# A minibinder at the strand edge of uridine kinase

The surface in question on uridine kinase from *Leuconostoc citreum* consists of a short strand, its neighbouring loops and a helix on either side. It offers backbone groups for hydrogen bonding, along with a mix of greasy, polar and charged side chains.

Target sequence: MGLKPLVIGITGGSGSGKTTVSRELVRRLTEDGSSAILLQQDSYYKDQSDKPMSERVKTNYDHPDSFETDLFVSDLRRLLRHEAISKPIYDYPNHTRAKEVEPVEPADVIIVDGVLLFNDSRVRDLLDMKIFVDTDDDIRFLRRLERDIDERGRTVRGVIDQYLATVKPMYHQFVEPTKRYANIIVPEGGENLVAIDMLTNQAKAMLKQN

The starting minibinder, 69 residues long: PPPGERVQAHVEPIDDSGVNSFTLVYQAPDSVDPDSDDELRRWGRREAEAYLRRYDLPDFRVADIEIVR

Structure prediction before any mutation:
């Protein structure tokens, strides 16, 4: 049985660059010889297979109730016991959970990211280090707009309408207040390479002090 | 959310590049007077400077201490 895995939680609003930070941290730790994995909250949206599409499309993915938090906590606890999990895969086009799962092996470092990651105390209590990526509202909107137009076939009007109706209000209600739980607040997300290097060095130091 | 005497240490590179800054967030212990700004700031600065030494960050400095009540 190995030492208890180190769990690092990274949150930030949609478009903040939190996933870039998370992926870069995993890459750097793996290159340095640590076993590290990424577990994303976005895989854990609730199954909607029992609902018609007309109801599924109304889901507010920016609200905490959209997540299957019990399963997320259960899977994270399994990884903490060095047990493999069957991670869900979300099927965005069909607005429900895919039938396929992804096997994920345990690791010494578990990087966990999500927009609403710090919202539930059961999740927060499992995190050894809590990082909030604090990117300005206008930059987050612009990054989201570019991604949705370029990669998802959205219209400019459609992105604006969704942002104003749900993304922005839910950020200010459920995401921004969780900054109070952070151990480290990092501006500018994935473009802050010095902060990513600092986080990498801290993670390595925490592993050696086990 | 936990209430109370949070201390934020704003850390920046010595070359004064704001882009690469970050903030360390601490919850002050009961041993530090929650009504004494001077005591909270001294404690917060010591914690942040210890962090910089512990993680070998000599190119950074503690630029400011902010008390969040």
């Amino acid at each position: 049985m190995g030492l208890k895995p180190l769990v690092i939680g990274i949150t930030g609003g949609s478009g903040s660059g939190k996933t870039t930070v998370s992926r870069e941290l995993v890459r750097r730790l793996t290159e340095d010889g640590s076993s590290a994995i990424l577990l994303q909250q976005d895989s854990y949206y609730k199954d909607q297979s029992d609902k018609p599409m007309s109801e599924r499309v109304k889901t507010n993915y920016d609200h905490p109730d959209s997540f299957e938090t019990d399963l997320f906590v259960s899977d994270l606890r399994r990884l903490l016991r060095h047990e493999a999990i069957s991670k869900p895969i979300y099927d965005y086009p069909n607005h429900t959970r895919a039938k396929e799962v992804e096997p994920v092996e345990p690791a010494d470092v578990i990087i966990v990211d999500g927009v609403l990651l710090f919202n539930d105390s059961r999740v927060r209590d499992l995190l050894d280090m809590k990082i909030f990526v604090d990117t300005d509202d206008d930059i987050r909107f612009l990054r989201r707009l570019e991604r949705d137009i370029d990669e998802r076939g959205r219209t400019v009007r459609g992105v604006i309408d969704q942002y104003l109706a749900t993304v922005k209000p839910m950020y200010h209600q459920f995401v921004e207040p969780t900054k109070r739980y952070a151990n480290i607040i990092v501006p500018e997300g994935g473009e802050n390479l010095v902060a990513i290097d600092m986080l990498t060095n801290q993670a390595k130091a925490m592993l050696k002090q086990n | 959310p936990p209430p109370g005497e949070r201390v934020q240490a704003h850390v920046e590179p010595i070359d004064d590049s704001g882009v690469n800054s970050f903030t360390l967030v601490y919850q002050a212990p009961d041993s530090v007077d929650p009504d004494s700004d001077d005591e909270l700031r001294r404690w917060g600065r010591r914690e942040a400077e210890a962090y910089l030494r512990r993680y070998d960050l000599p190119d950074f400095r503690v630029a400011d201490i902010e008390i969040v009540r």

All structures here, and all verdicts on binding, came from computation rather than measurement. Each candidate was made from the best design so far, the incumbent, and compared with it. Mutations always refer to the binder, and were carried forward only when their candidate became the incumbent.

## The binder's helix and sheet

The first candidate, Y55F, left predicted affinity about where it was. It removed the hydroxyl from an aromatic ring on the binder's helix. Neither this candidate nor the starting design could be placed reliably on the target, so there were no contacts to compare.

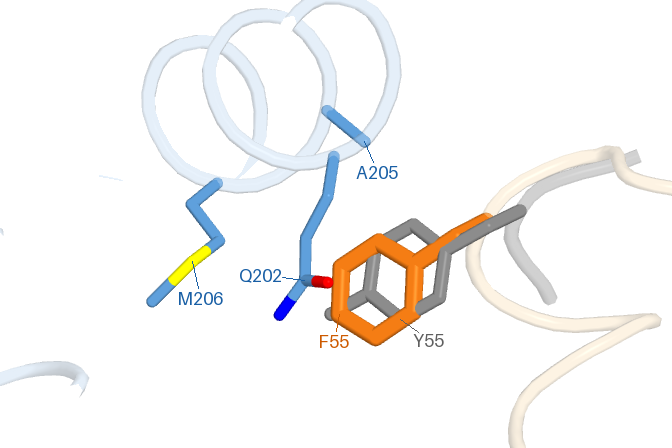
Y55F near target Gln202, Ala205 and Met206, with the old side chain gray, the new one orange and target residues blue. Each close-up shows one of several predicted models, with close polar atoms joined by dashes; the text counts only contacts that most of the models share.

Pairing Y55F with H10W, on the first strand, also made little difference to predicted binding. Tryptophan offered more hydrophobic surface than histidine, but the binder's position remained uncertain.

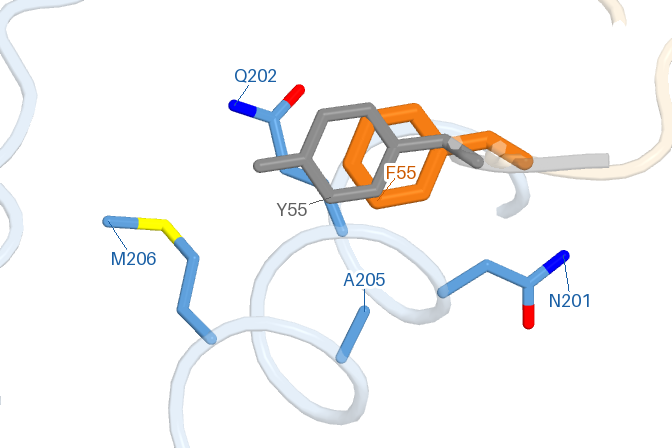
Y55F beside target Asn201, Gln202, Ala205 and Met206.

P1D at the amino terminus and T23F on the second strand were together predicted to leave binding much the same. This candidate did have readable contacts. Its Asp1 formed a salt bridge with target Arg124 and a hydrogen bond to Tyr181, while its Phe23 paired backbones with target Ile185 and rested against Ile185 and Pro187. These plausible contacts brought no clear advantage.

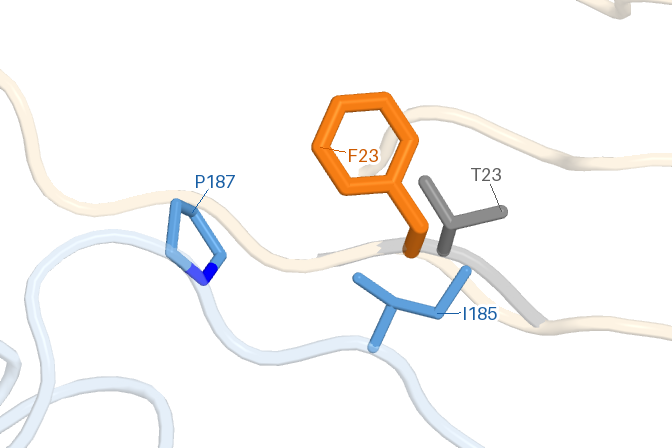
T23F with target Ile185 and Pro187.

R6Y on the first strand, combined with N20Q in a loop, was predicted to impair binding. One mutation removed a positive charge and the other lengthened an amide side chain. Without a dependable model of either complex, the loss went unexplained.

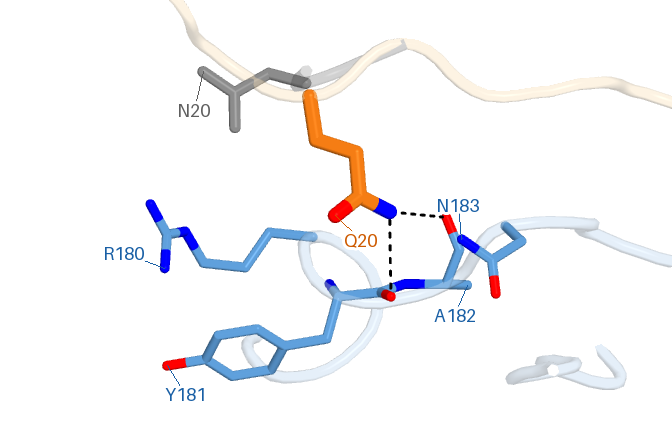
N20Q near target Arg180, Tyr181, Ala182 and Asn183, with the old binder overlaid on the new pose.

With P1R and Y55L, predicted affinity held roughly steady. The binder's Leu55 lay against target Gln202, while its Arg1 came close to target Arg180. Repulsion between the arginines may have offset some useful packing, though the effects could not be separated.

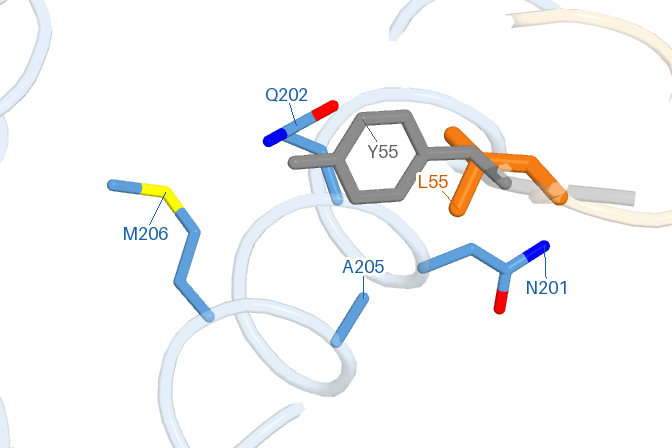
Y55L among target Asn201, Gln202, Ala205 and Met206.

H10W alone was predicted to diminish binding, although it had been tolerated alongside Y55F. No trustworthy placement emerged to account for the difference, and the starting design remained the incumbent.

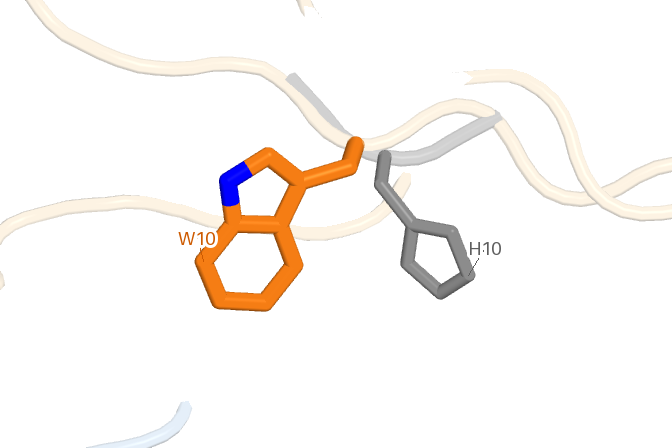
H10W, with no target residue near enough to be drawn.

E12R on the first strand, together with Y55F, was predicted to improve binding, and this candidate became the incumbent. The binder now had a defined position, with its Phe55 against target Gln202 and Ala205. Since Y55F alone had changed little, the charge reversal at position 12 appeared to matter, at least alongside phenylalanine. Arg12 made no lasting contact with the target, however, so the contacts did not show why.

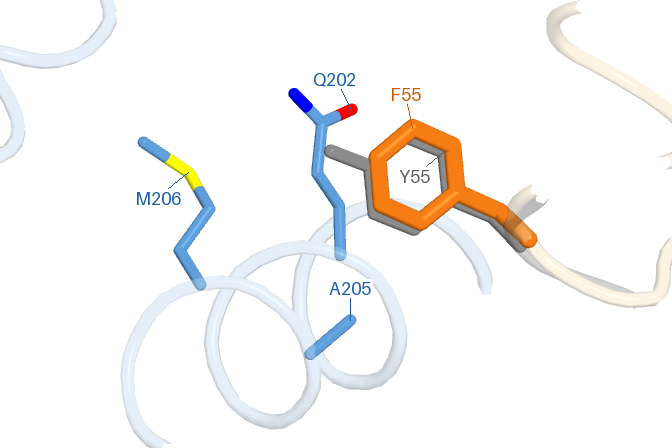
Y55F facing target Gln202, Ala205 and Met206.

Predicted affinity decreased with R12Y and Y51F. Position 12 still had no stable partner on the target. On the binder's helix, Tyr51 had touched target Met198 and Gln202 and hydrogen-bonded to the latter; phenylalanine kept the packing but lacked the hydroxyl for that bond. The binder's Pro1 and Arg6 gained contacts with target Arg180, with Arg6 bringing like charges together. The lost hydrogen bond was a plausible cause, but so was the removal of Arg12.

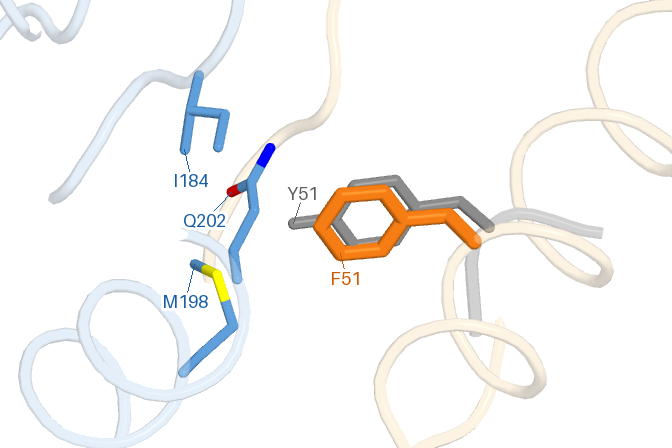
Y51F with target Ile184, Met198 and Gln202.

## Along the paired strands

R6V and V25M had little net effect on predicted binding. On the binder's second strand, Val25 had paired backbones with target Asn183 and leaned on Asn183 and Ile185. The longer methionine kept all this and also reached Ala182. The binder's Val6 touched target Arg180, as arginine had, and its amino terminus and Thr23 picked up contacts, without evident benefit.

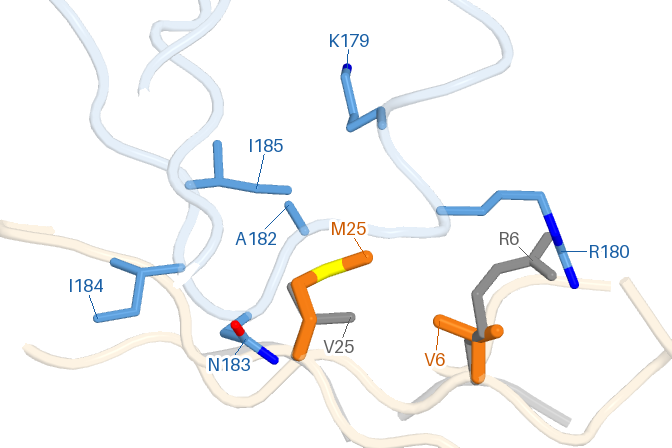
V25M and R6V near target Lys179, Arg180, Ala182, Asn183 and Ile185.

S21T and V25L, both on the second strand, were predicted to preserve binding. Threonine kept the binder's backbone hydrogen bond to target Asn192 and, with its extra methyl group, met Val194 and Ala195. The binder's Leu25 stayed paired with target Asn183, but its packing shifted from Asn183 and Ile185 to Arg180 and Ala182. Backbone bonds can survive many side-chain swaps, which may explain the tolerance.

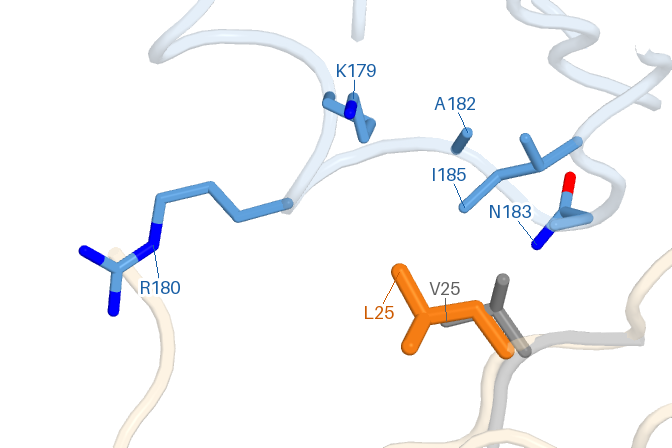
V25L beside target Arg180, Ala182, Asn183 and Ile185.

## Around the target's carboxy-terminal helix

The helix mutations R54K and F55Y left predicted affinity essentially unchanged. The binder's Arg54 had hydrogen-bonded to target Gln209, which lysine only grazed. Its Tyr55 stayed against target Gln202 and traded Ala205 for Met206, while contacts near the binder's amino terminus rearranged. Either aromatic ring seemed acceptable at position 55.

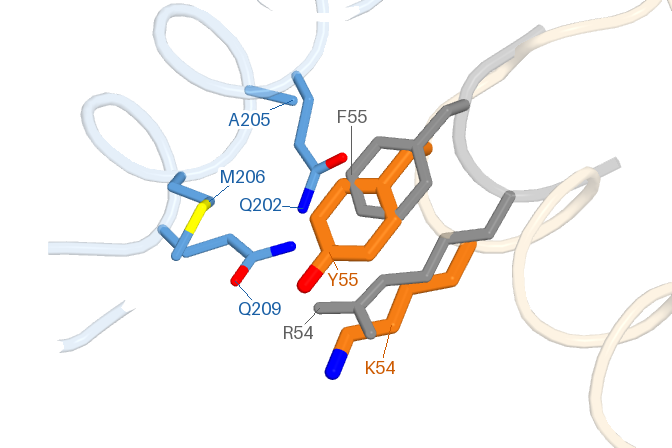
F55Y and R54K with target Gln202, Ala205, Met206 and Gln209.

S21N with V25A was predicted to destabilize the complex. Both positions kept their backbone hydrogen bonds, and the binder's Asn21 and amino terminus added contacts. Its small Ala25, however, no longer packed against target Asn183 and Ile185, and its Leu57 lost touch with target Met198. Since valine, methionine and leucine had all been tolerated at position 25, alanine may have been too short, although Asn21 could have contributed.

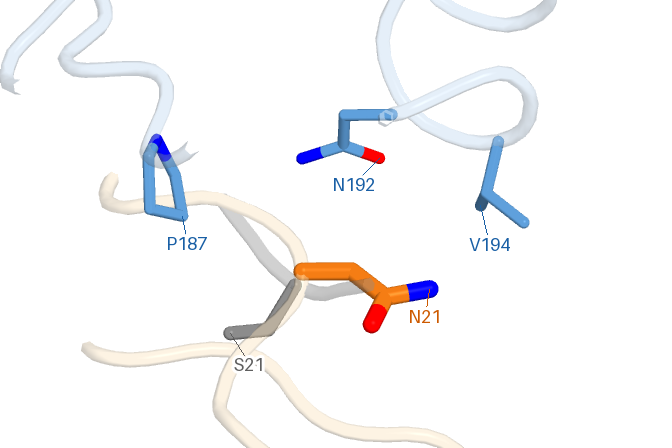
S21N near target Pro187, Asn192 and Val194.

R54S was predicted to neither boost nor diminish binding appreciably. The short serine gave up the hydrogen bond to target Gln209. Among other shifts, the binder's Asn20 gained one to the backbone of target Glu191. The Gln209 bond looked dispensable, as polar contacts often are when water can replace them.

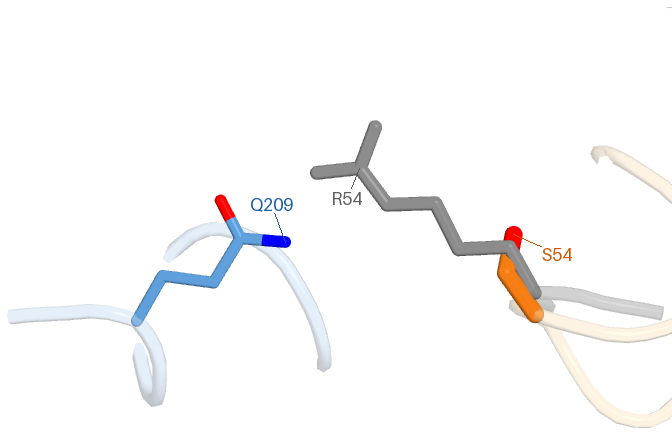
R54S and target Gln209.

Y51H was predicted to stabilize the complex and was carried into a new incumbent. Histidine kept the hydrogen bond to target Gln202 while giving up tyrosine's packing against Met198 and Gln202. As the only mutation, it earned the credit. Phenylalanine had made the opposite trade in a candidate that fared worse, suggesting that this site valued a polar partner above bulk. Why histidine surpassed tyrosine was not clear from the contacts.

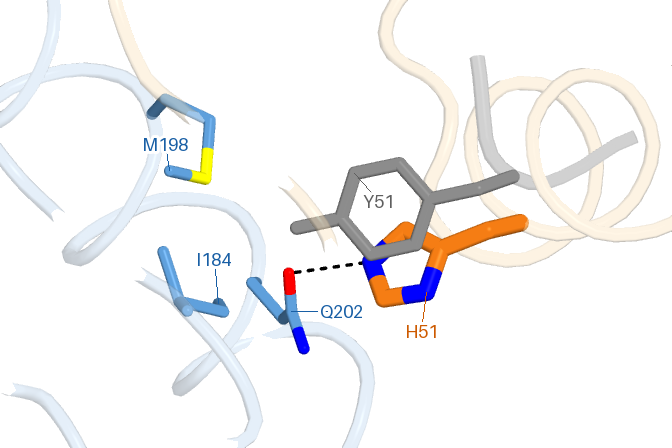
Y51H beside target Ile184, Met198 and Gln202.

## The strand edge and its neighbouring loops

Predicted binding stayed about level with R6E and S21T. The binder's Arg6 had rested against target Arg180; glutamate, despite its complementary charge, only brushed it and formed no salt bridge. The binder's Thr21 again kept its bond to target Asn192 and reached Val194 and Ala195, without a clear gain.

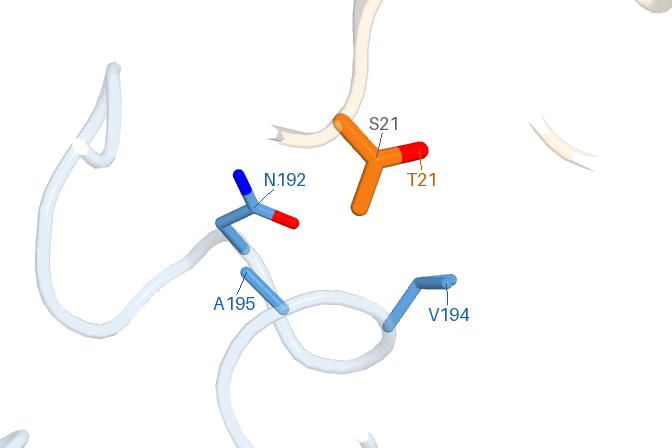
S21T with target Asn192, Val194 and Ala195.

V19R in a loop and Y26L on the second strand were predicted to impair binding. Neither original residue had consistently touched the target, nor did Leu26. The binder's Arg19 formed a salt bridge with target Glu188 and other contacts appeared, but its Leu24 came away from target Ile184. That lost packing, or a role for Tyr26 within the binder's own fold, may have outweighed the gains.

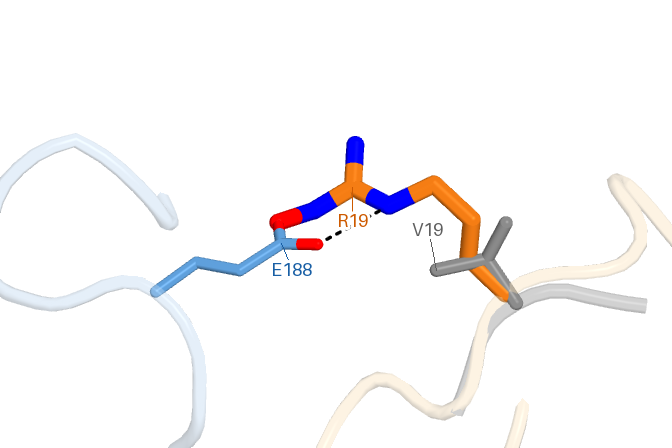
V19R and target Glu188.

R6W and V25Q were predicted to boost binding, and both passed into the new incumbent. The binder's Trp6 lay against target Arg180, replacing a like-charged neighbour with an aromatic ring, generally a good partner for arginine. Its Gln25 retained the backbone pairing with target Asn183 and the packing against Ile185, and added hydrogen bonds to the backbone of Lys179, Arg180 and Ala182. Elsewhere, binder Thr23 settled against target Ile185, and the backbone of binder Arg54 bonded to target Gln209. Glutamine's amide plausibly satisfied polar groups that hydrophobic side chains could only cover, but neither mutation was tested alone.

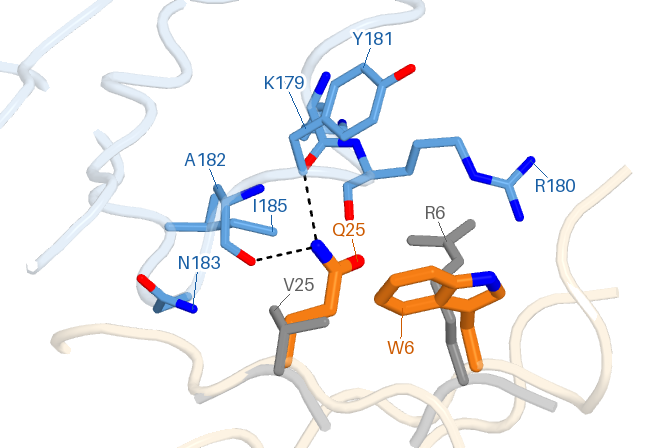
V25Q and R6W with target Lys179, Arg180, Ala182, Asn183 and Ile185.

With T23R and F55T, predicted affinity decreased sharply, and the incumbent stood. The binder's Arg23 kept threonine's contacts with target Ile185 and added a salt bridge to Asp134. Its Phe55 had spanned target Gln202, Ala205 and Met206, whereas Thr55 reached only Gln202. The backbone bond from binder Arg54 to target Gln209 also vanished, though some packing appeared elsewhere. Replacing a broad ring with a small residue poorly suited to helices was a likely cause, but a cost from Arg23 could not be excluded.

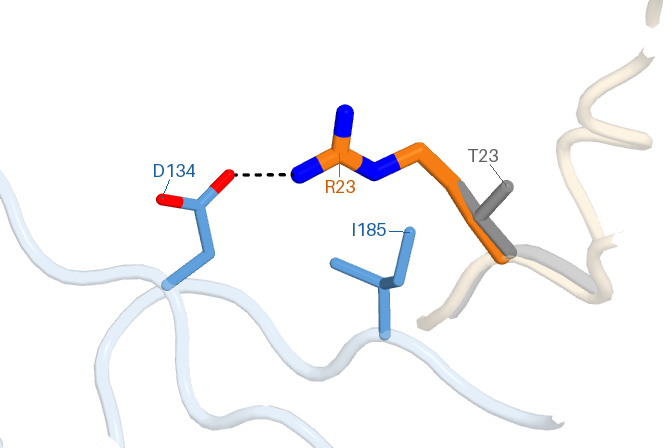
T23R near target Asp134 and Ile185.

## The whole interface

The best design carried R6W, E12R, V25Q, Y51H and Y55F. It was predicted to bind far better than the starting design, with moderate confidence in the modelled interface.

Its sequence: PPPGEWVQAHVRPIDDSGVNSFTLQYQAPDSVDPDSDDELRRWGRREAEAHLRRFDLPDFRVADIEIVR

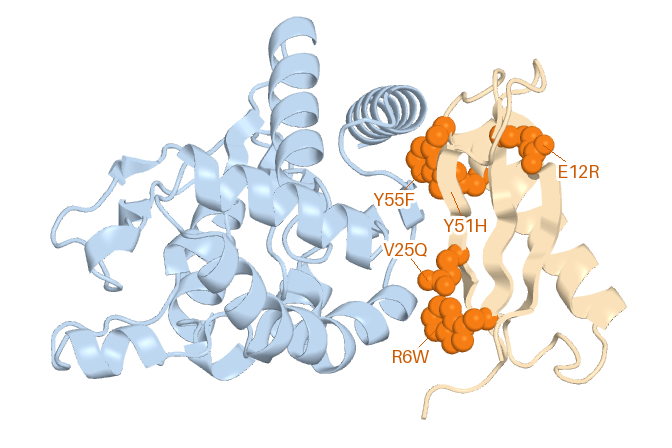
The final complex, with the target pale blue, the binder pale orange and side chains that differ from the start as orange spheres.

The predictions favored a binder that paired its strand with the target's, joining binder positions 23 and 25 to target Ile185 and Asn183, with position 21 bonded to Asn192. Beside this seam, the binder's Phe22, Leu24, Leu57 and Phe60 covered the hydrophobic patch of target Ile184, Val194 and Met198, although those binder positions were never varied.

On the binder's helix, they favored histidine at 51 as a polar partner for target Gln202, and a large, preferably aromatic side chain at 55, while 54 was forgiving. On its sheet, they favored glutamine at 25, reaching the target's backbone, in combination with tryptophan at 6 against target Arg180. Arginine at 12 appeared worth keeping despite its lack of a steady contact.

The predictions argued against small residues at 25 and 55 and against losing the hydrogen bond at 51, although each warning came from paired mutations. Nor did they reward new salt bridges in candidates that gave up existing hydrophobic packing.